# Recognizing a Psychroflexus RES domain with a helical minibinder

The site on this RES family NAD+ phosphorylase from Psychroflexus posed a mixed chemical problem. Nonpolar side chains lay beside charged residues and loops with exposed backbone groups. A binder had to cover the greasy surface without stranding polar atoms that would otherwise bond to water.

Target sequence: MKLYRLSREKYTRDLTGTGAMLNGGRWNSRNKYALYTAENISLAKLEVAVHLDFDLIPEDYYLIEIEMPDDATLQIIDSAQLLANWDSIPHSESTQRIGDEFLDSQEFLALKVPSAIVKQEFNYILNPIHTSYSKVKVTAIESFQFDHRLFKR

Starting minibinder, 69 residues: QSYFDNLDWSQATEADLLALAREYERAGNDDLARIMRQFAGLLAGDDPDYQRYARRKARNLFIVAKMLQ

Co-folded model of the target and the binder:
């Protein structure tokens, strides 16, 4: 199964989930390692737009293709079971508690969650400390360029 | 050129973001319209940190969405 994320050049092969550990995310509290991936390339690009720093002109972003094993154990979150504000931007603590339980249990390799950005699409949160994580691989790295003309304003 | 290609995003208003949301809705981009309305709501609030956040993210989303077309 192929998954996608964007990263800066120096992190293109980094599967540790350190960024999520340092900063927290919608589905993890700070101090919990997690790797955020999108089910398709367009979703990965839209997801990074929410996190892009306004004061920086991005020069070295890369599209990362990740292969997850076909027999990966998945926990699936149904959006009907989430609080009404689960998809808020910025995110709430309610989704972090769900993700933290997934990560701490180590029962599943990945958490399949609805995207707060594209409602009919999914993100996959990978657990770096799961016993099957060694089967997760970077399979392609491709440069991604923002339109610099839009940033000159 | 669209109005939004030349917008000064640091001065963007709630009305600007709502207008962009309507353009996305007309184009069938209901997800982008919904997100832009969330950012417009932050501009309508009284927290200057969330207002700056909303302007920055609205610009970034507009740029990326345009690149995907």
């Amino acid at each position: 199964m192929k998954l996608y994320r964007l990263s800066r050049e120096k992190y293109t092969r980094d599967l540790t989930g350190t960024g999520a550990m340092l900063n927290g995310g919608r589905w993890n509290s700070r101090n919990k390692y997690a790797l955020y991936t999108a089910e398709n390339i367009s979703l990965a690009k839209l997801e990074v737009a929410v996190h892009l720093d306004f004061d920086l002109i991005p020069e070295d972003y890369y599209l990362i293709e990740i292969e997850m094993p076909d027999d990966a154990t998945l926990q699936i979150i149904d959006s009907a079971q989430l609080l009404a504000n689960w998809d808020s931007i910025p995110h709430s603590e309610s989704t972090q508690r769900i993700g933290d339980e997934f990560l701490d249990s180590q029962e599943f390799l990945a958490l399949k969650v609805p995207s707060a950005i594209v409602k009919q699409e999914f993100n996959y949160i990978l657990n770096p400390i799961h016993t099957s994580y060694s089967k997760v691989k970077v399979t392609a790295i491709e440069s991604f360029q923002f339109d610099h003309r839009l940033f000159k304003r | 050129q669209s109005y939004f290609d030349n917008l000064d995003w640091s001065q963007a208003t709630e009305a600007d973001l709502l207008a962009l949301a309507r353009e996305y809705e007309r184009a069938g981009n209901d997800d982008l319209a919904r997100i832009m309305r969330q950012f417009a709501g932050l501009l309508a609030g009284d927290d200057p940190d969330y207002q700056r956040y909303a302007r920055r993210k609205a610009r970034n989303l507009f740029i990326v969405a345009k690149m995907l077309q």

All structures and binding outcomes here were computed, not measured. Each round altered the current lead, the best binder so far, and was compared with it.

## Ile35Val/Tyr50Lys

With Ile35Val/Tyr50Lys, predicted affinity improved, and both changes were kept. In the binder's second helix, the smaller valine still lay against target Ile89 and Ile117. In the third, lysine gave up tyrosine's faint contact with target Pro90. Binder Arg59 gained a salt bridge to target Asp55, but neither change could be credited alone.

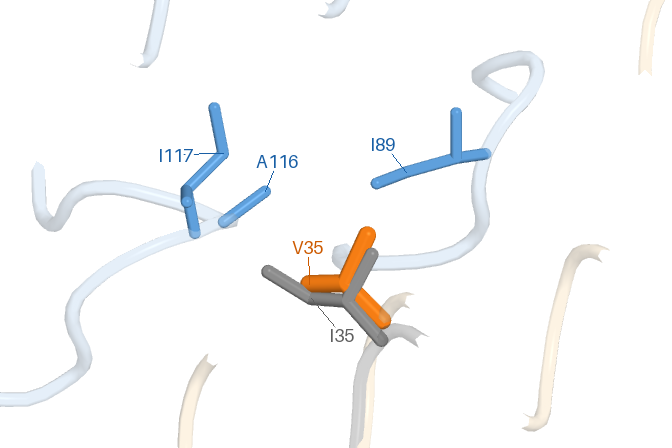
Ile35Val near target Ile89 and Ile117, with the old side chain gray, the new one orange and target residues blue. Dashes in these pictures mark polar contacts in a single prediction; the description keeps to bonds found in a majority of the models.

## Lys57Ala

Modeling suggested that Lys57Ala raised affinity, and it joined the lead. This third-helix lysine had hydrogen-bonded to the backbone of target Val50 and Leu52, whereas alanine only grazed Ala49 and Val50. Binder Tyr53 now bonded to that Val50 backbone, although Arg59 lost its salt bridge. Removing a long, charged side chain may have eased the helix's fit.

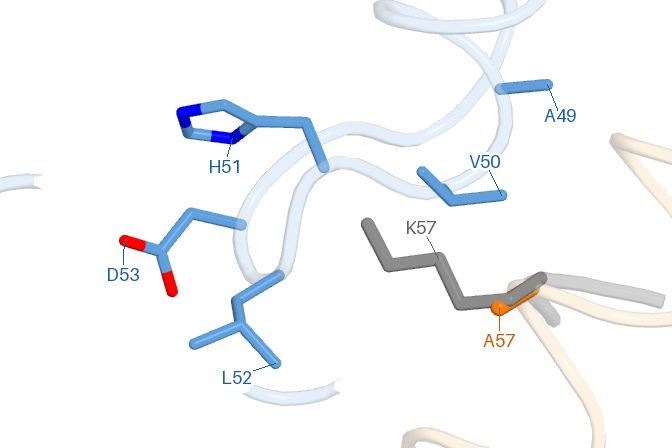
Lys57Ala beside target Ala49, Val50 and Leu52.

## Gln38Phe/Tyr53Ile/Arg59Met/Val64Tyr

Gln38Phe/Tyr53Ile/Arg59Met/Val64Tyr left the predicted hold far looser, with no reliable pose. Binder Gln38 had bonded to the backbone of target Asp87 and Ile89, and Tyr53 to that of Val50; neither replacement side chain could do so. Tyrosine may also have crowded binder Val64's seat against target Lys45, Leu46 and Ala49.

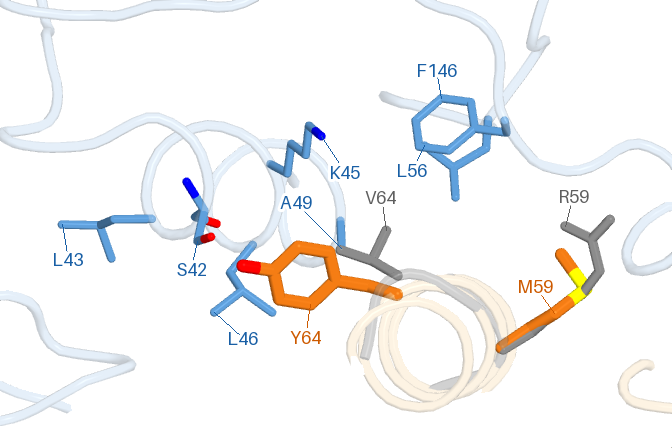
Val64Tyr and Arg59Met overlaid on the earlier pose, with target Lys45, Leu46, Ala49 and Phe146.

## Arg56Ile

Predicted affinity was maintained with Arg56Ile, and the lead stood. The third-helix arginine's bonds to the backbone of target Leu52 and Phe54 gave way to packing against Asp53 and Phe54, apparently an even trade.

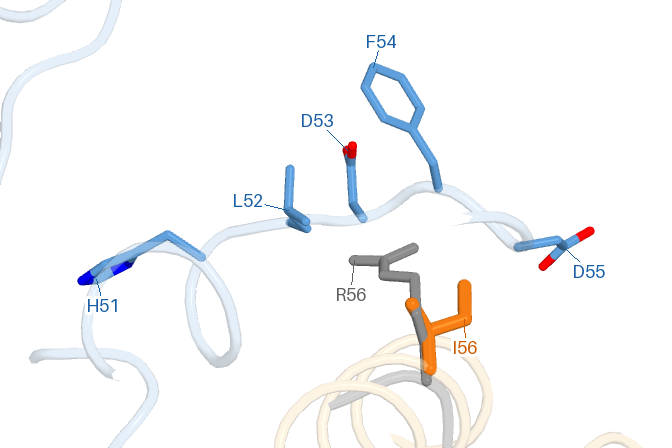
Arg56Ile beside target Leu52, Asp53 and Phe54.

## Asp31Leu

Upon Asp31Leu, the modeled binder lost much of its affinity and had no dependable pose. In the second helix, aspartate had rested on target Ile117 and Val118 and hydrogen-bonded to the Lys119 backbone. Leucine is similar in size but cannot accept that bond, which suggested a polar anchor here.

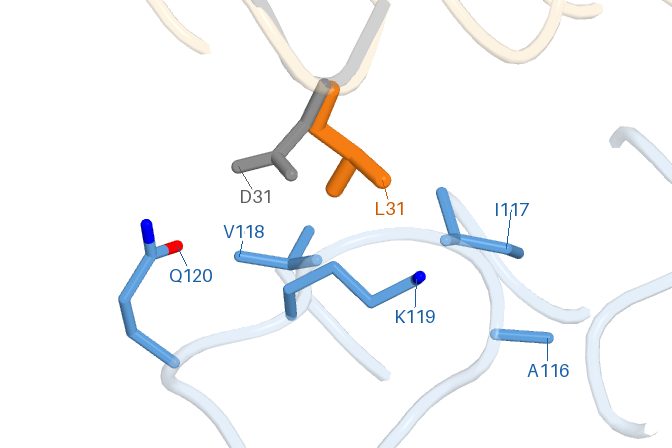
Asp31Leu overlaid on the earlier pose, near target Ile117, Val118 and Lys119.

## Arg34Tyr/Leu61Ala

Arg34Tyr/Leu61Ala made the computed hold much looser. Binder Arg34 had bonded to the backbone of target Ala116 and Ile117, despite the like charge of nearby Lys119. Tyrosine bonded to target Asp87 instead, while binder position 61 lost only glancing contacts. The abandoned backbone bonds seemed the likelier cause.

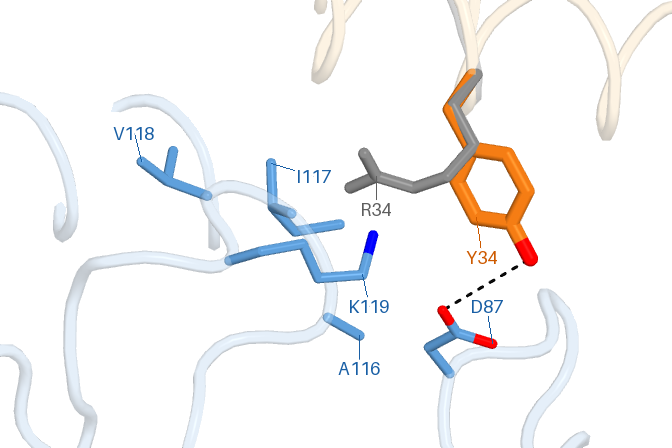
Arg34Tyr among target Asp87, Ala116, Ile117 and Lys119.

## Leu68Phe

Predicted affinity worsened with Leu68Phe. Near the binder's C-terminus, leucine had packed against target Ser42 and Leu46, and the ring reached Lys45 as well. The contacts did not explain the loss, though a rigid ring may have fitted less comfortably.

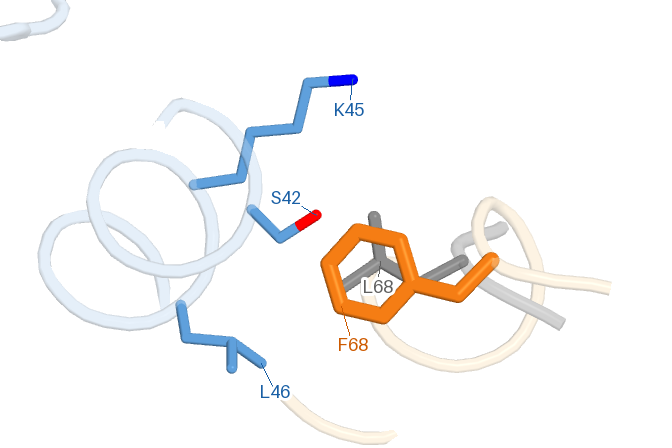
Leu68Phe against target Ser42, Lys45 and Leu46.

## Arg34Glu/Leu61Val/Ile63Val/Leu68Phe

The model indicated that Arg34Glu/Leu61Val/Ile63Val/Leu68Phe lowered affinity. Glutamate, unable to donate arginine's backbone bonds, made no lasting contact. Both valines kept their predecessors' partners, with binder Val63 on target Leu150 and Phe151. Since Leu68Phe had been unfavorable alone, the loss could not be pinned on glutamate.

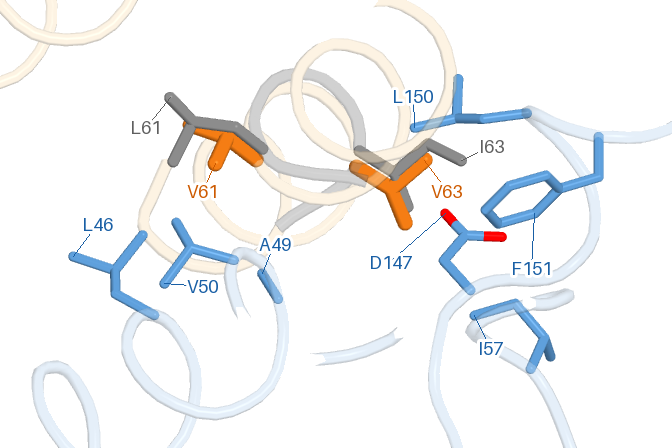
Ile63Val and Leu61Val near target Leu46, Val50, Leu150 and Phe151.

## Gln11Val/Ala19Glu/Phe39Leu/Met67Glu

Gln11Val/Ala19Glu/Phe39Leu/Met67Glu left the predicted hold about as it was, and the set was not adopted. Binder positions 11 and 19 stayed off the interface, while Leu39 lost most of phenylalanine's packing on target Val50 and Ile89. Binder Glu67 traded methionine's contacts with target Phe144 and Phe146 for a bond to the Asp147 backbone, possibly offset by repulsion between the two acids.

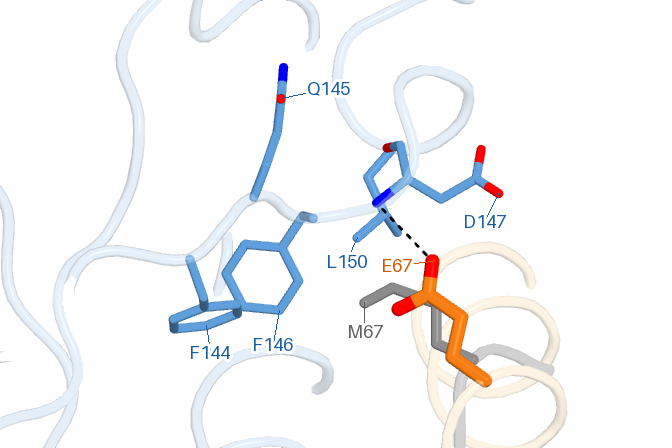
Met67Glu near target Phe144, Phe146 and Asp147.

## Arg34Met/Phe39Asn

Computed affinity fell sharply with Arg34Met/Phe39Asn, and no convincing pose emerged. Methionine could not replace arginine's bonds to the target's Ala116 and Ile117 backbone. Asparagine put a polar amide where phenylalanine had met target Val50 and Ile89. Either could have contributed.

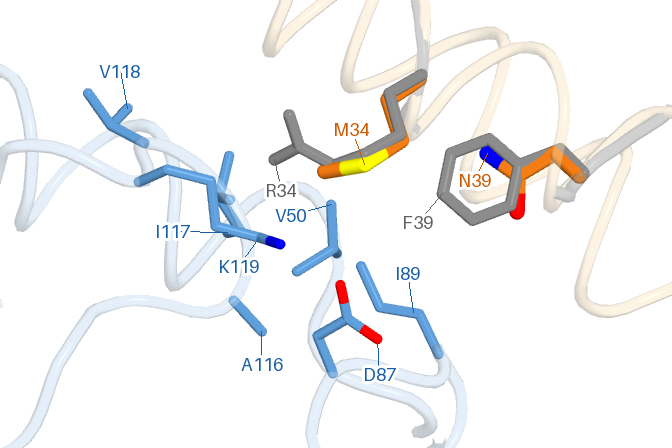
Arg34Met and Phe39Asn overlaid on the earlier pose, with target Val50, Ile89, Ala116 and Ile117.

## Leu61Phe

Modeling suggested that the binder retained its affinity upon Leu61Phe, so the lead was unchanged. The third-helix ring packed against target Leu46, Val50 and Ile117, where leucine had made only light contact. Binder Arg56 gained a salt bridge to target Asp53, but Tyr53 lost contact with target Ile89. Extra bulk was evidently tolerated without being rewarded.

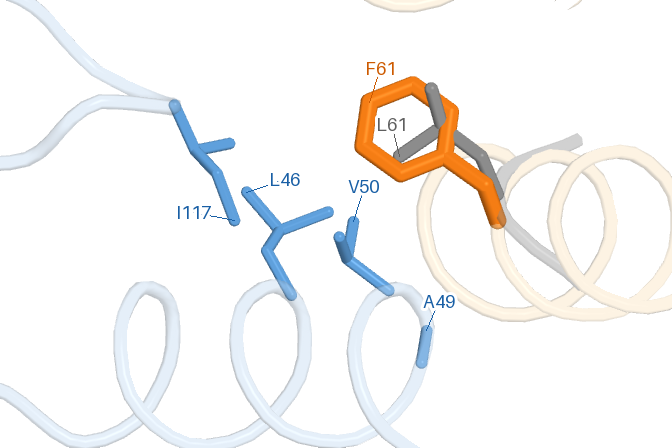
Leu61Phe against target Leu46, Val50 and Ile117.

## Asp31Ala/Gln38Asn/Asn60Tyr/Met67Ile

Asp31Ala/Gln38Asn/Asn60Tyr/Met67Ile greatly loosened the predicted hold, leaving the pose uncertain. The set removed or reshaped the binder side chains at 31, 38 and 60, all of which had bonded to target backbone. Asn60 had also sat against target Ala49, perhaps leaving little room for a ring. The individual effects could not be separated.

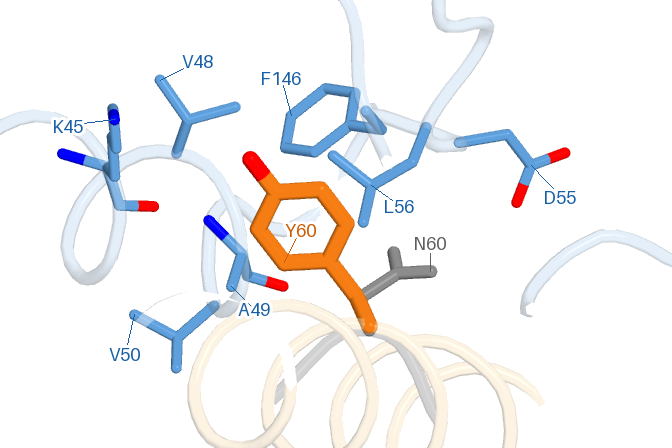
Asn60Tyr overlaid on the earlier pose, near target Lys45, Ala49 and Val50.

## Val64Ser

Predicted affinity worsened greatly with Val64Ser. The third-helix valine had packed on target Lys45, Leu46 and Ala49, whereas serine merely brushed Leu46, Ala49 and Leu150. A small hydroxyl side chain probably left this nonpolar seat underfilled, and new polar contacts from binder Arg56 and Arg59 did not compensate.

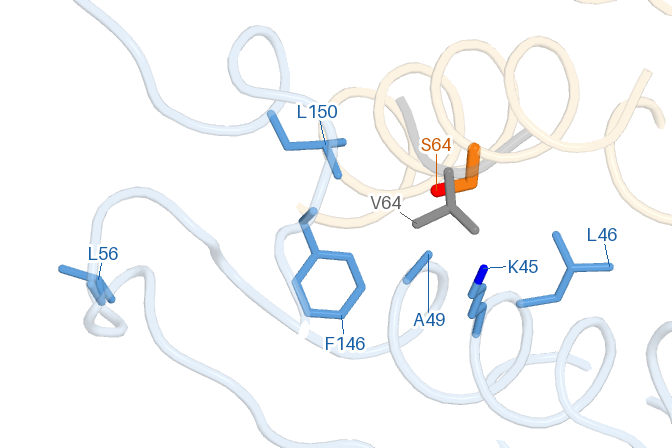
Val64Ser near target Lys45, Leu46, Ala49 and Leu150.

## Leu42Met/Arg56Met/Arg59Lys/Met67Val

Upon Leu42Met/Arg56Met/Arg59Lys/Met67Val, the modeled binder lost affinity. Binder Met42 stayed on target Pro90 and Lys59 packed on target Phe151, but Met56 lacked arginine's backbone bonds and Val67 no longer reached target Phe146. Binder Gln38 also lost its bond to target Asp87. Because Arg56Ile had been tolerated, the missing arginine bonds alone seemed an insufficient explanation.

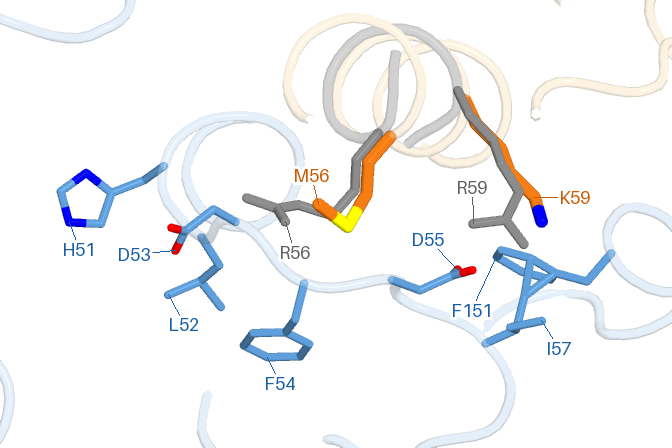
Arg56Met and Arg59Lys near target Phe54, Asp55 and Phe151.

## Asn6Phe/Asp31Glu/Arg56Glu/Leu68Val

Asn6Phe/Asp31Glu/Arg56Glu/Leu68Val left the computed hold far looser. Binder Glu31 kept the negative charge but lost the bond to the target's Lys119 backbone, suggesting that length mattered. Binder Glu56 brought a like charge near target Asp55, another plausible penalty. Binder Phe6 made no stable contact, and Val68 still lay on target Ser42 and Leu46.

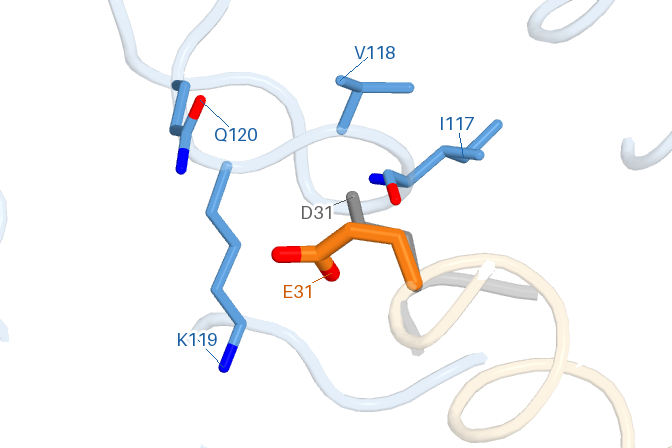
Asp31Glu beside target Val118 and Lys119.

## Gln38Phe/Asn60Phe

Predicted affinity dropped steeply with Gln38Phe/Asn60Phe, and no trustworthy pose was found. The two binder amides had bonded to target backbone, Gln38 at Asp87 and Ile89, and Asn60 at Phe54. The rings offered bulk without hydrogen bonding, a likely mismatch at one or both sites.

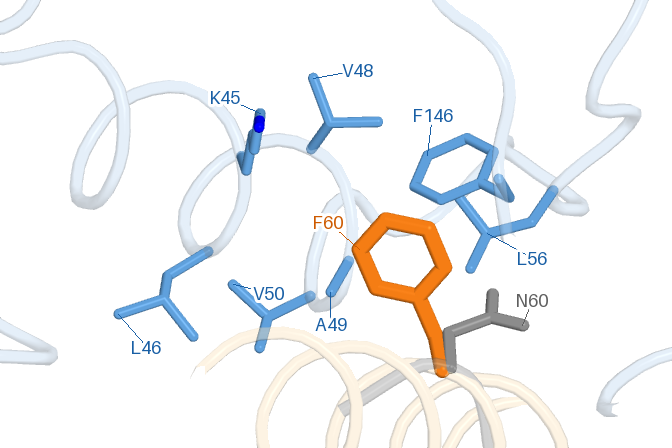
Asn60Phe overlaid on the earlier pose, near target Leu46, Ala49 and Val50.

## Asp5Glu/Tyr24Phe/Phe39Leu/Met67Gln

Modeling suggested that Asp5Glu/Tyr24Phe/Phe39Leu/Met67Gln raised affinity, and all four changes were kept. Binder Gln67 bonded to the backbone of target Gln145 and Asp147 while packing on Phe146, without the charge conflict of the earlier glutamate. Binder Glu5 reached target Leu150, Phe24 stayed off the interface, and Leu39 only skimmed target Ile89. Binder Arg56 also gained a salt bridge to target Asp53. Glutamine was a plausible contributor, but it was never tested alone.

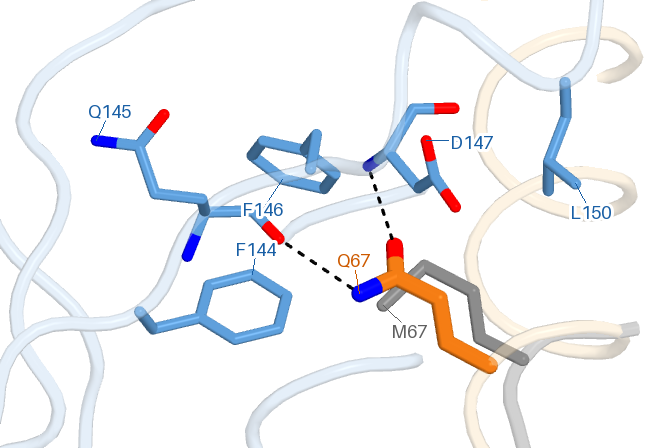
Met67Gln beside target Gln145, Phe146 and Asp147.

## Asp31Tyr/Tyr53Leu

Asp31Tyr/Tyr53Leu left the predicted hold far looser, with no credible pose. The binder lost the aspartate that had bonded to the target's Lys119 backbone and the tyrosine that had bonded to its Val50 backbone. The result agreed with Asp31Leu, though the share of Tyr53Leu remained unknown.

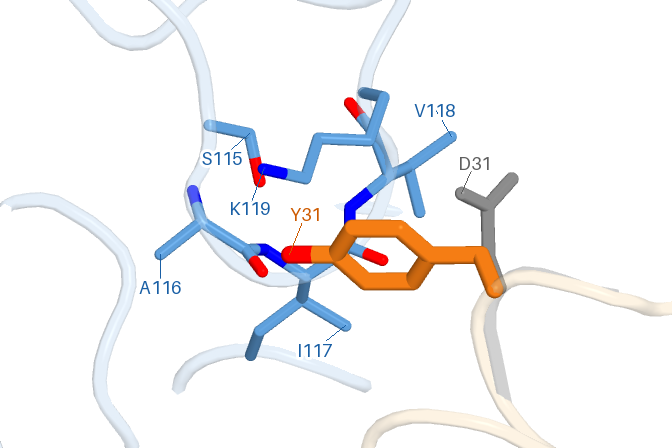
Asp31Tyr overlaid on the earlier pose, near target Ile117, Val118 and Lys119.

## What this target wants from a binder

The best design carried Asp5Glu/Tyr24Phe/Ile35Val/Phe39Leu/Tyr50Lys/Lys57Ala/Met67Gln. It was predicted to bind far better than the starting binder, with a confidently modeled interface.

Final sequence: QSYFENLDWSQATEADLLALAREFERAGNDDLARVMRQLAGLLAGDDPDKQRYARRAARNLFIVAKQLQ

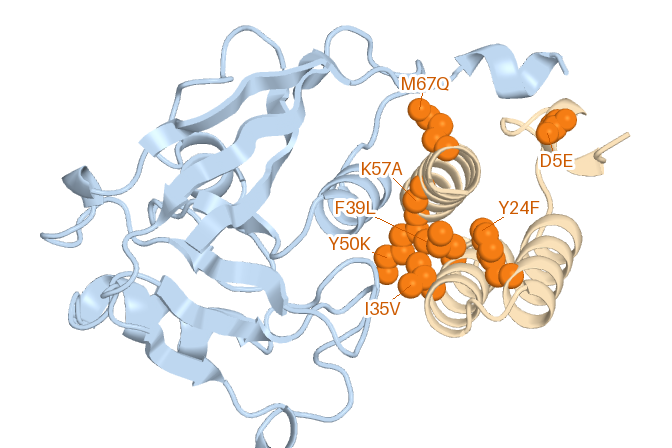
The final complex, with the target pale blue, the binder pale orange and side chains differing from the start as orange spheres.

The predictions favored polar side chains matched to the target's backbone. Binder Asp31, bonded to target Lys119, had the clearest support. Binder Arg34, Gln38, Tyr53 and Asn60 played similar roles, and every variant replacing them fared worse, though always alongside other changes. Neutral glutamine suited binder position 67, beside target Asp147.

The predictions also favored modest nonpolar side chains on the binder: Val64 and Leu68 over target Leu46, Val35 against target Ile89 and Ile117, and Ile63 against target Leu150 and Phe151. Alanine was preferred to lysine at binder position 57, while 56 tolerated isoleucine and 61 phenylalanine.

The changes to avoid, by these predictions, were replacing binder Asp31, putting serine at 64 or phenylalanine at 68, and, less certainly, exchanging backbone-bonding amides for rings or placing an acid near target Asp55.